# Editing a minibinder against a limpet death domain protein

The binder covers a largely hydrophobic, mostly helical surface on a death domain-containing protein from Patellogastropoda, the true limpets. Isoleucine, methionine, leucine and phenylalanine side chains make up much of this patch, with polar residues and loops around it.

Target sequence, possibly a single domain of the protein: MADQEDAPPPQKPKEVEVLSESSMTLLARFLGQENDIDIIMFAMLLNIPTAAIIRNIFDVNPNGFGQSSPSEKVSVSEKCVLMWKELTKEGKTRERIRELERALREMDKGDVADTVIERHQNKMELTPDVFAQ

Starting binder, 93 residues: DEIARRLRIILDLAKEFKRAGGKRIPRRVLERLAVDAIELAAELVEDGDEEDEGFELLDEAIKLFGKIFPDDDEEREKVRELAAEVREKRRRR

The binder approaches with its first two helices and the loop between them. Each variant is compared with its parent, the best design up to that point. All structures and outcomes are computed, and none has been tested at the bench.

## Phe17Trp

Phe17Trp reduces predicted binding. In helix 1, the binder's Phe17 rests against target Ile37, Ile40 and Met41. Tryptophan keeps these, reaches target Met44 and hydrogen-bonds to the Ile37 backbone, but binder Ile25 loses target Met41. The larger ring may crowd its neighbours.

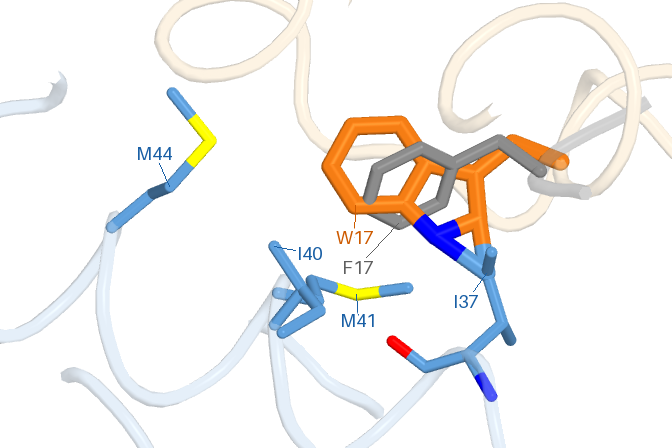
Phe17Trp beside target Ile37, Ile40, Met41 and Met44, with the old side chain gray, the new one orange and the target blue. Only one of the repeated predictions is pictured each time, with dashes for its possible hydrogen bonds; a bond that most other predictions lack is treated as absent in the text.

## Phe17Ala

Phe17Ala scores below the parent. Alanine retains only target Ile37, and the methyl group probably leaves the hydrophobic site underfilled, even though binder Val29 now meets target Met41.

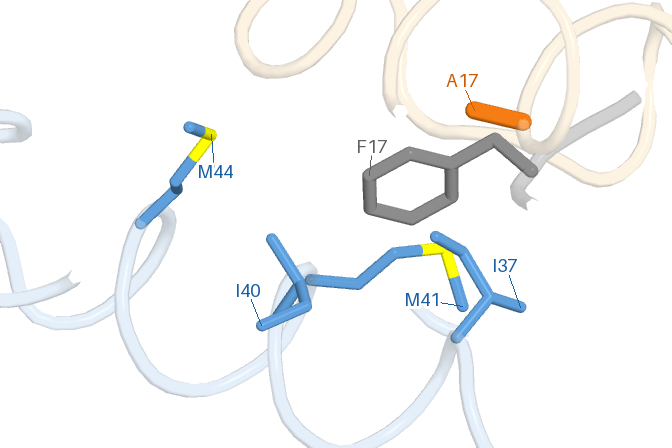
Phe17Ala with target Ile37, Ile40, Met41 and Met44.

## Ile10Gly

With Ile10Gly, predicted binding is essentially unchanged. Isoleucine in helix 1 lies against target Thr50 and Ile54, whereas glycine only grazes Ile54. New contacts from binder Glu2 to target Phe58 and binder Ile9 to target Ile57 may compensate, although binder Arg6 also nears the like-charged target Arg55.

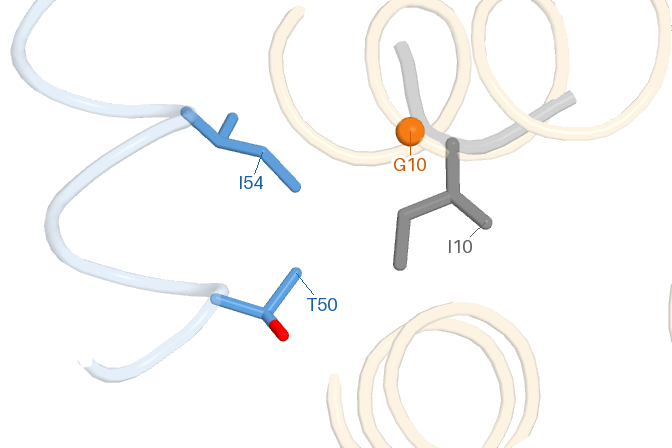
Ile10Gly with target Thr50 and Ile54.

## Leu33Glu

Leu33Glu has a strongly negative predicted effect. The parent's leucine, in helix 2, sits against target Met44, and the variant cannot be placed on the target with confidence. Burying a carboxylate beside methionine is a likely cause.

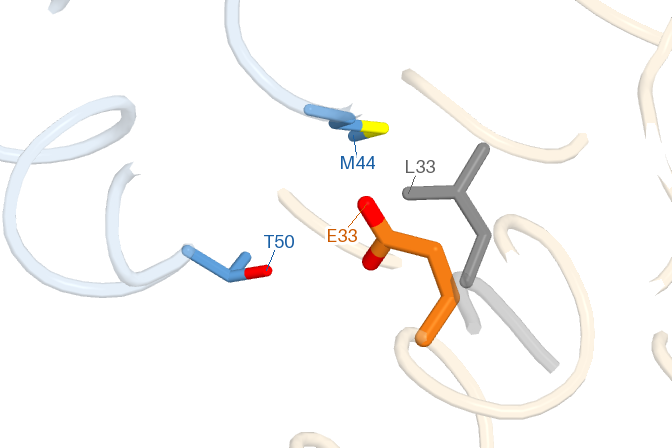
Leu33Glu with target Met44 and Thr50.

## Glu16Gln

Glu16Gln scores about level with the parent. Both side chains lean on target Ile37 from helix 1, suggesting that the charge matters little here. Binder Arg28 also loses its proximity to target Arg102, without evident benefit.

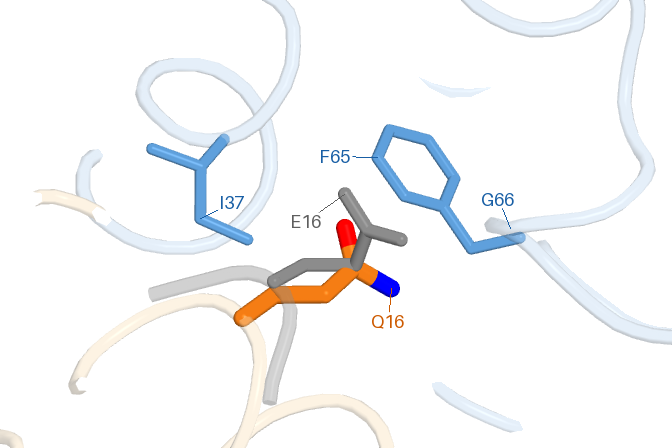
Glu16Gln with target Ile37, Phe65 and Gly66.

## Val29Ala

Val29Ala is less likely to bind, by the model. Valine in helix 2 touches target Met44 and Leu45, but alanine reaches only Met44. The lost methyl groups appear to supply useful nonpolar contact.

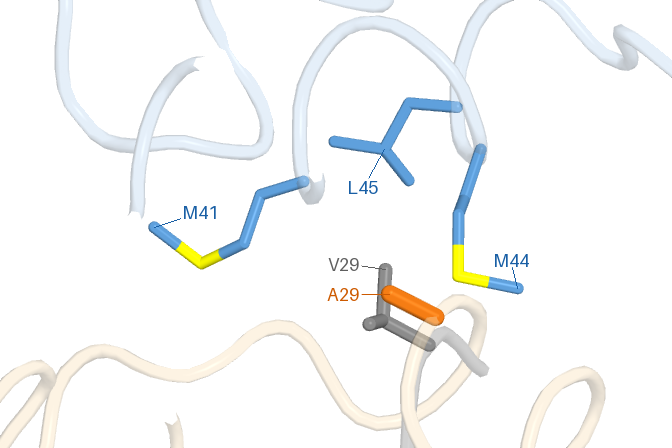
Val29Ala with target Met41, Met44 and Leu45.

## Glu16Asp

Predicted affinity holds steady with Glu16Asp. The shorter side chain scarcely reaches target Ile37, so that contact seems to contribute little.

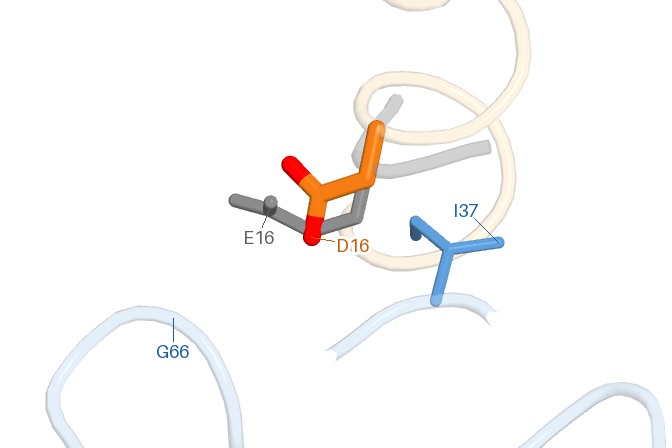
Glu16Asp with target Ile37 and Gly66.

## Arg24Asp

Arg24Asp has a roughly neutral predicted effect. This loop residue gives up its salt bridge to target Asp38 and finds no lasting partner. Binder Ile25 loses target Met41, while binder Ile9 gains target Ile57. Tolerance of a charge reversal suggests that the bridge is dispensable, perhaps because water competes for it.

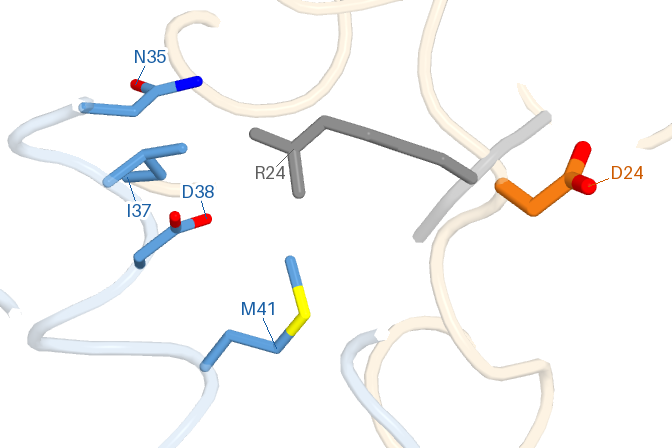
Arg24Asp with target Asn35, Ile37, Asp38 and Met41.

## Arg5Phe

Arg5Phe leaves predicted binding about where it was. Either side chain lies against target Phe58 from early in helix 1, and an aromatic ring offers no apparent advantage over arginine.

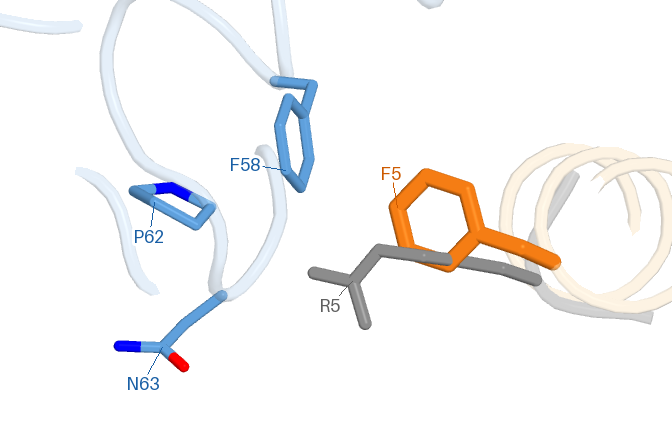
Arg5Phe with target Phe58, Pro62 and Asn63.

## Arg5Gln + Leu13Tyr + Asp36Asn

Arg5Gln + Leu13Tyr + Asp36Asn scores far below the parent. Before editing, binder Arg5 touches target Phe58, binder Leu13 meets target Ile40 and Ile57, and binder Asp36 hydrogen-bonds to target Thr50. Afterwards, no reliable arrangement emerges. Crowding at position 13 or an altered hydrogen bond could contribute, but this variant cannot separate the causes.

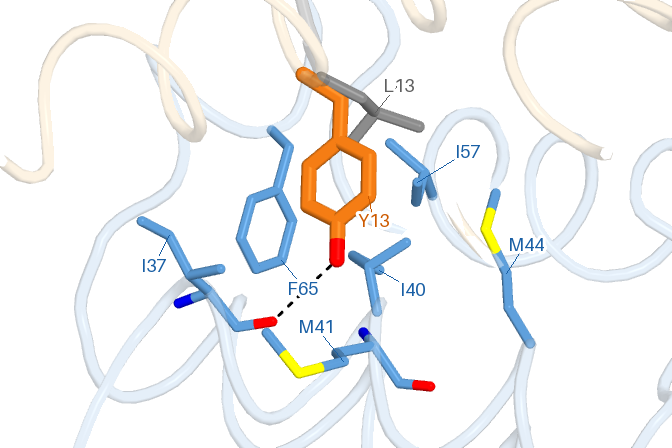
Leu13Tyr with target Ile37, Ile40, Met41, Met44, Ile57 and Phe65.

## Arg19Lys

Arg19Lys makes little difference to predicted affinity. Lysine keeps the positive charge in helix 1 but not the salt bridge to target Asp36, which therefore also looks expendable.

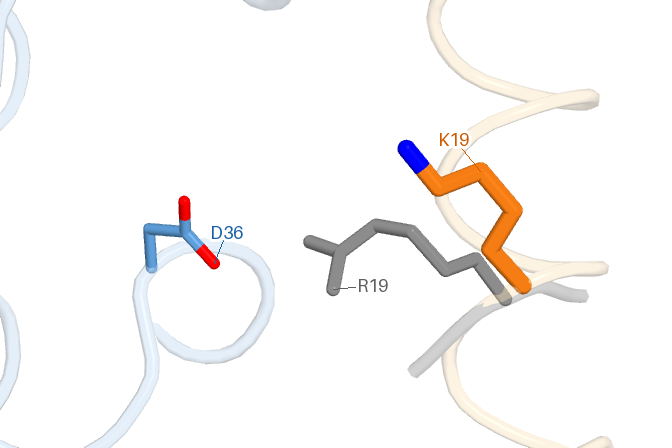
Arg19Lys with target Asp36.

## Phe17Tyr

Predicted affinity decreases with Phe17Tyr. Tyrosine keeps target Ile37 and hydrogen-bonds to the Met41 backbone, but loses the nonpolar contacts with Ile40 and Met41. Together with the tryptophan and alanine results, this suggests a site closely matched to phenylalanine.

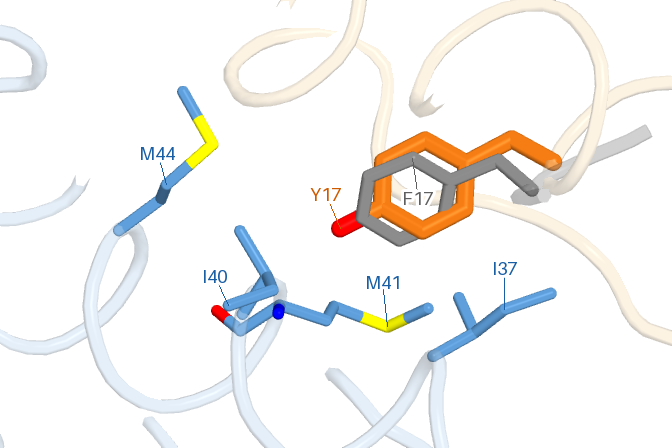
Phe17Tyr with target Ile37, Ile40, Met41 and Met44.

## Phe17Asp + Arg24Tyr + Pro26Leu

Phe17Asp + Arg24Tyr + Pro26Leu sharply reduces predicted binding. The edits replace the ring at position 17, the arginine paired with target Asp38, and a loop proline lying against target Met41, Leu45 and Glu106. The resulting placement is too uncertain to assign contacts. A charge in the hydrophobic site at 17 is a plausible culprit, though the loop edits may share responsibility.

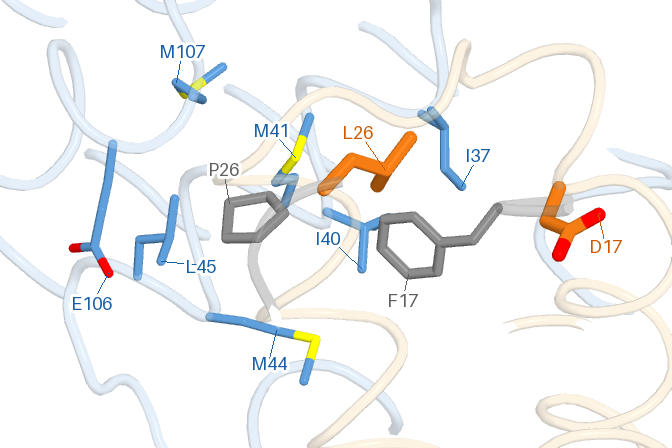
Pro26Leu and Phe17Asp laid onto the earlier design's pose, near target Ile37, Ile40, Met41, Leu45 and Glu106.

## Ile10Val

Ile10Val scores much like the parent. Valine only brushes target Thr50 and Ile54. As with glycine, this position seems not to need the bulk of isoleucine.

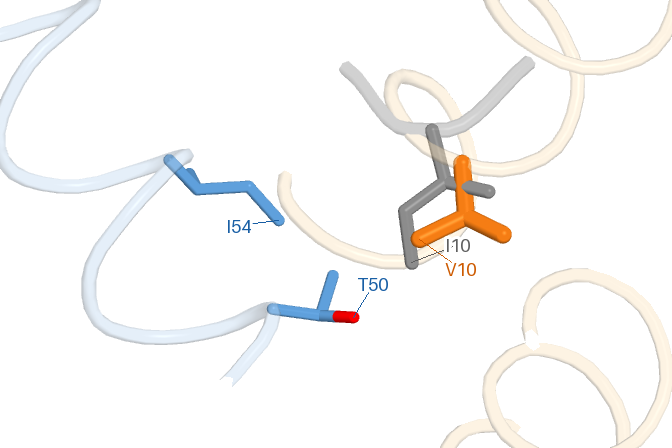
Ile10Val with target Thr50 and Ile54.

## Ile9Glu

Ile9Glu improves predicted binding. Isoleucine in helix 1 touches only target Ile54. Glutamate keeps that contact, adds Phe58 and Gly64, and hydrogen-bonds to the backbone of Phe65. Its methylene groups can lie along nonpolar surface while its carboxylate plausibly anchors the target loop. This variant becomes the parent.

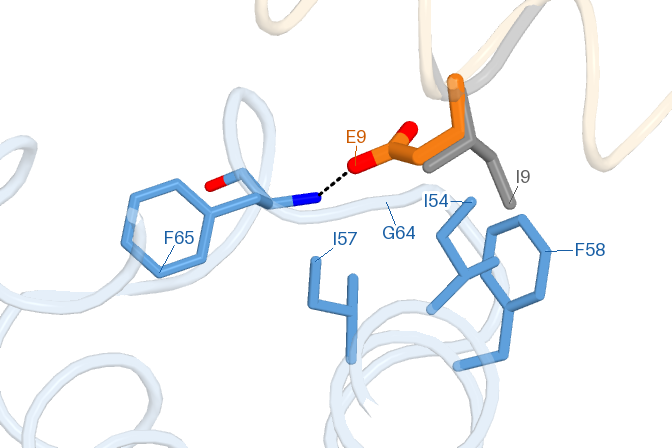
Ile9Glu with target Ile54, Ile57, Phe58, Gly64 and Phe65.

## Leu13Tyr

Leu13Tyr, now made without accompanying edits, has a negative predicted effect. Leucine in this parent's helix 1 meets target Ile40, Ile57 and Phe65. Tyrosine does too, but binder Glu9 loses target Ile54. The bulkier, more polar side chain may fit less snugly, consistent with the earlier variant containing it.

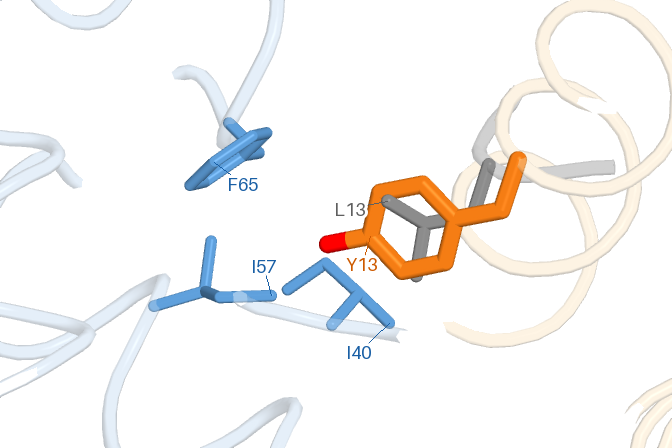
Leu13Tyr with target Ile40, Ile57 and Phe65.

## Arg6Ala + Phe17Gln + Glu85Arg

Arg6Ala + Phe17Gln + Glu85Arg scores below the parent. The binder shifts: Ala6 adds target Phe58 to Ile54, Gln17 retains only target Ile37, and position 85 in helix 4 still has no steady target contact. Binder Arg5 leaves target Phe58 and trades its backbone hydrogen bond from target Pro62 to Asn63, and binder Glu9 loses target Ile54. Binder Glu2 and Ile10 gain target Phe58 and Ile40, respectively. Removing Phe17 fits the earlier losses, but its share is not isolated.

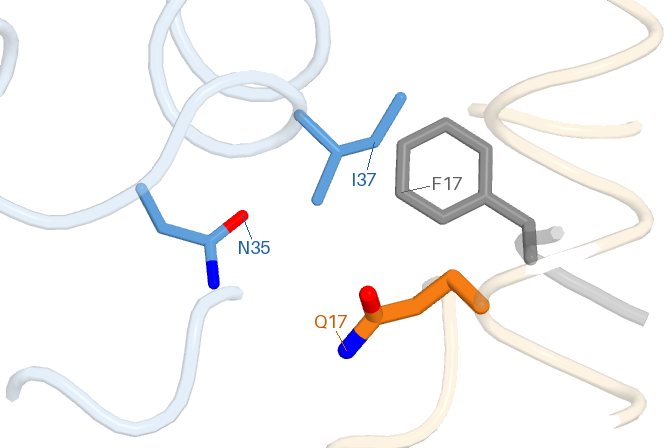
Phe17Gln near target Asn35 and Ile37, with the old binder laid onto the new pose.

## Glu50Thr

Predicted affinity increases with Glu50Thr. This binder loop position makes no persistent contact with the target before or after, so the contacts do not explain the gain. The edit is carried forward alongside Ile9Glu.

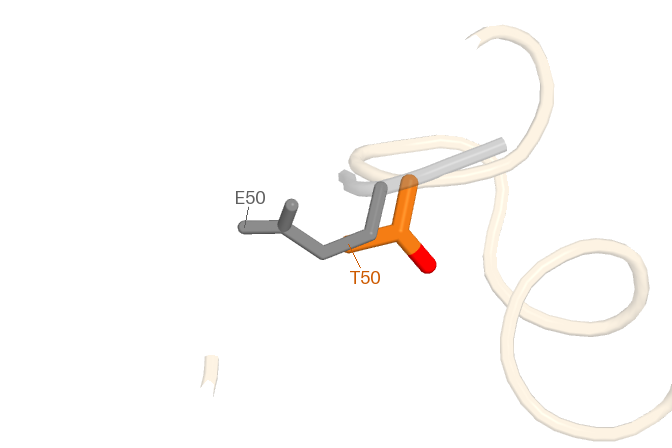
Glu50Thr, with no target residue close enough to be drawn.

## Glu16Gln + Gly22Pro + Arg32Ile

Glu16Gln + Gly22Pro + Arg32Ile is more likely to bind, by the model. Binder Gln16 stays against target Ile37, and loop position 22 remains without a steady partner. In helix 2, Ile32 keeps target Met44 but forfeits arginine's hydrogen bonds to target Thr50 and the backbones of Met44 and Ile48. Binder Arg28 gains a hydrogen bond to target Asn47, while binder Arg6 loses target Ile54.

Proline may stiffen the loop, and isoleucine may suit the methionine. Glu16Gln alone was neutral in an earlier parent, but neither other edit is tested separately. All three are kept.

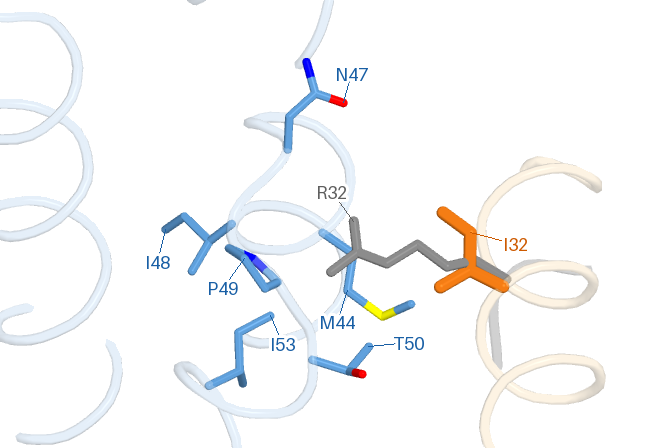
Arg32Ile with target Met44, Asn47, Ile48 and Thr50.

## The final design

The best design combines Ile9Glu, Glu16Gln, Gly22Pro, Arg32Ile and Glu50Thr. Its predicted binding is greatly improved over the start, and its interface is modelled with confidence.

Final sequence: DEIARRLREILDLAKQFKRAGPKRIPRRVLEILAVDAIELAAELVEDGDTEDEGFELLDEAIKLFGKIFPDDDEEREKVRELAAEVREKRRRR

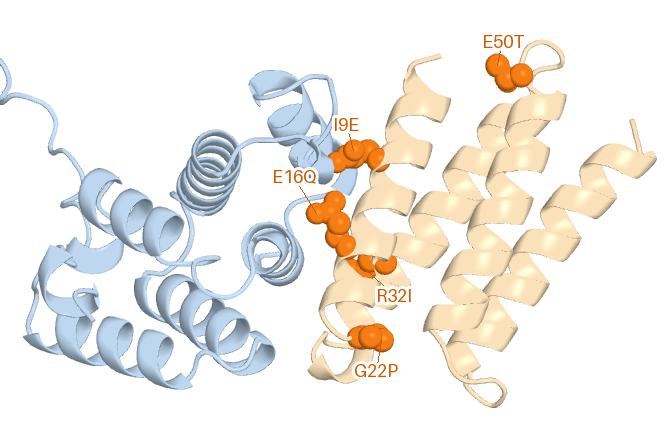
The final complex, with the target pale blue, the binder pale orange and side chains differing from the start as orange spheres.

## What the target asks of a binder

The predictions favor well-fitted nonpolar side chains over the target's hydrophobic patch. Binder Phe17 covers target Ile37, Ile40 and Met41, and binder Leu13 covers target Ile40, Ile57 and Phe65. In helix 2, Val29 and Leu33 lie against target Met44, with Val29 also reaching Leu45. Toward the edge, the model prefers glutamate at binder position 9, where it can hydrogen-bond to the backbone of target Phe65.

Ile32 and Pro22 are supported only as part of a combination, and the benefit of binder Thr50 is unexplained. Binder positions 5, 10, 16, 19 and 24 tolerate the single edits tried, and the salt bridges at 19 and 24 appear optional.

The predictions argue against charge at binder position 33, trimming 17 or 29 to alanine, tyrosine at 13, and larger or more polar rings at 17, even when those rings add a hydrogen bond.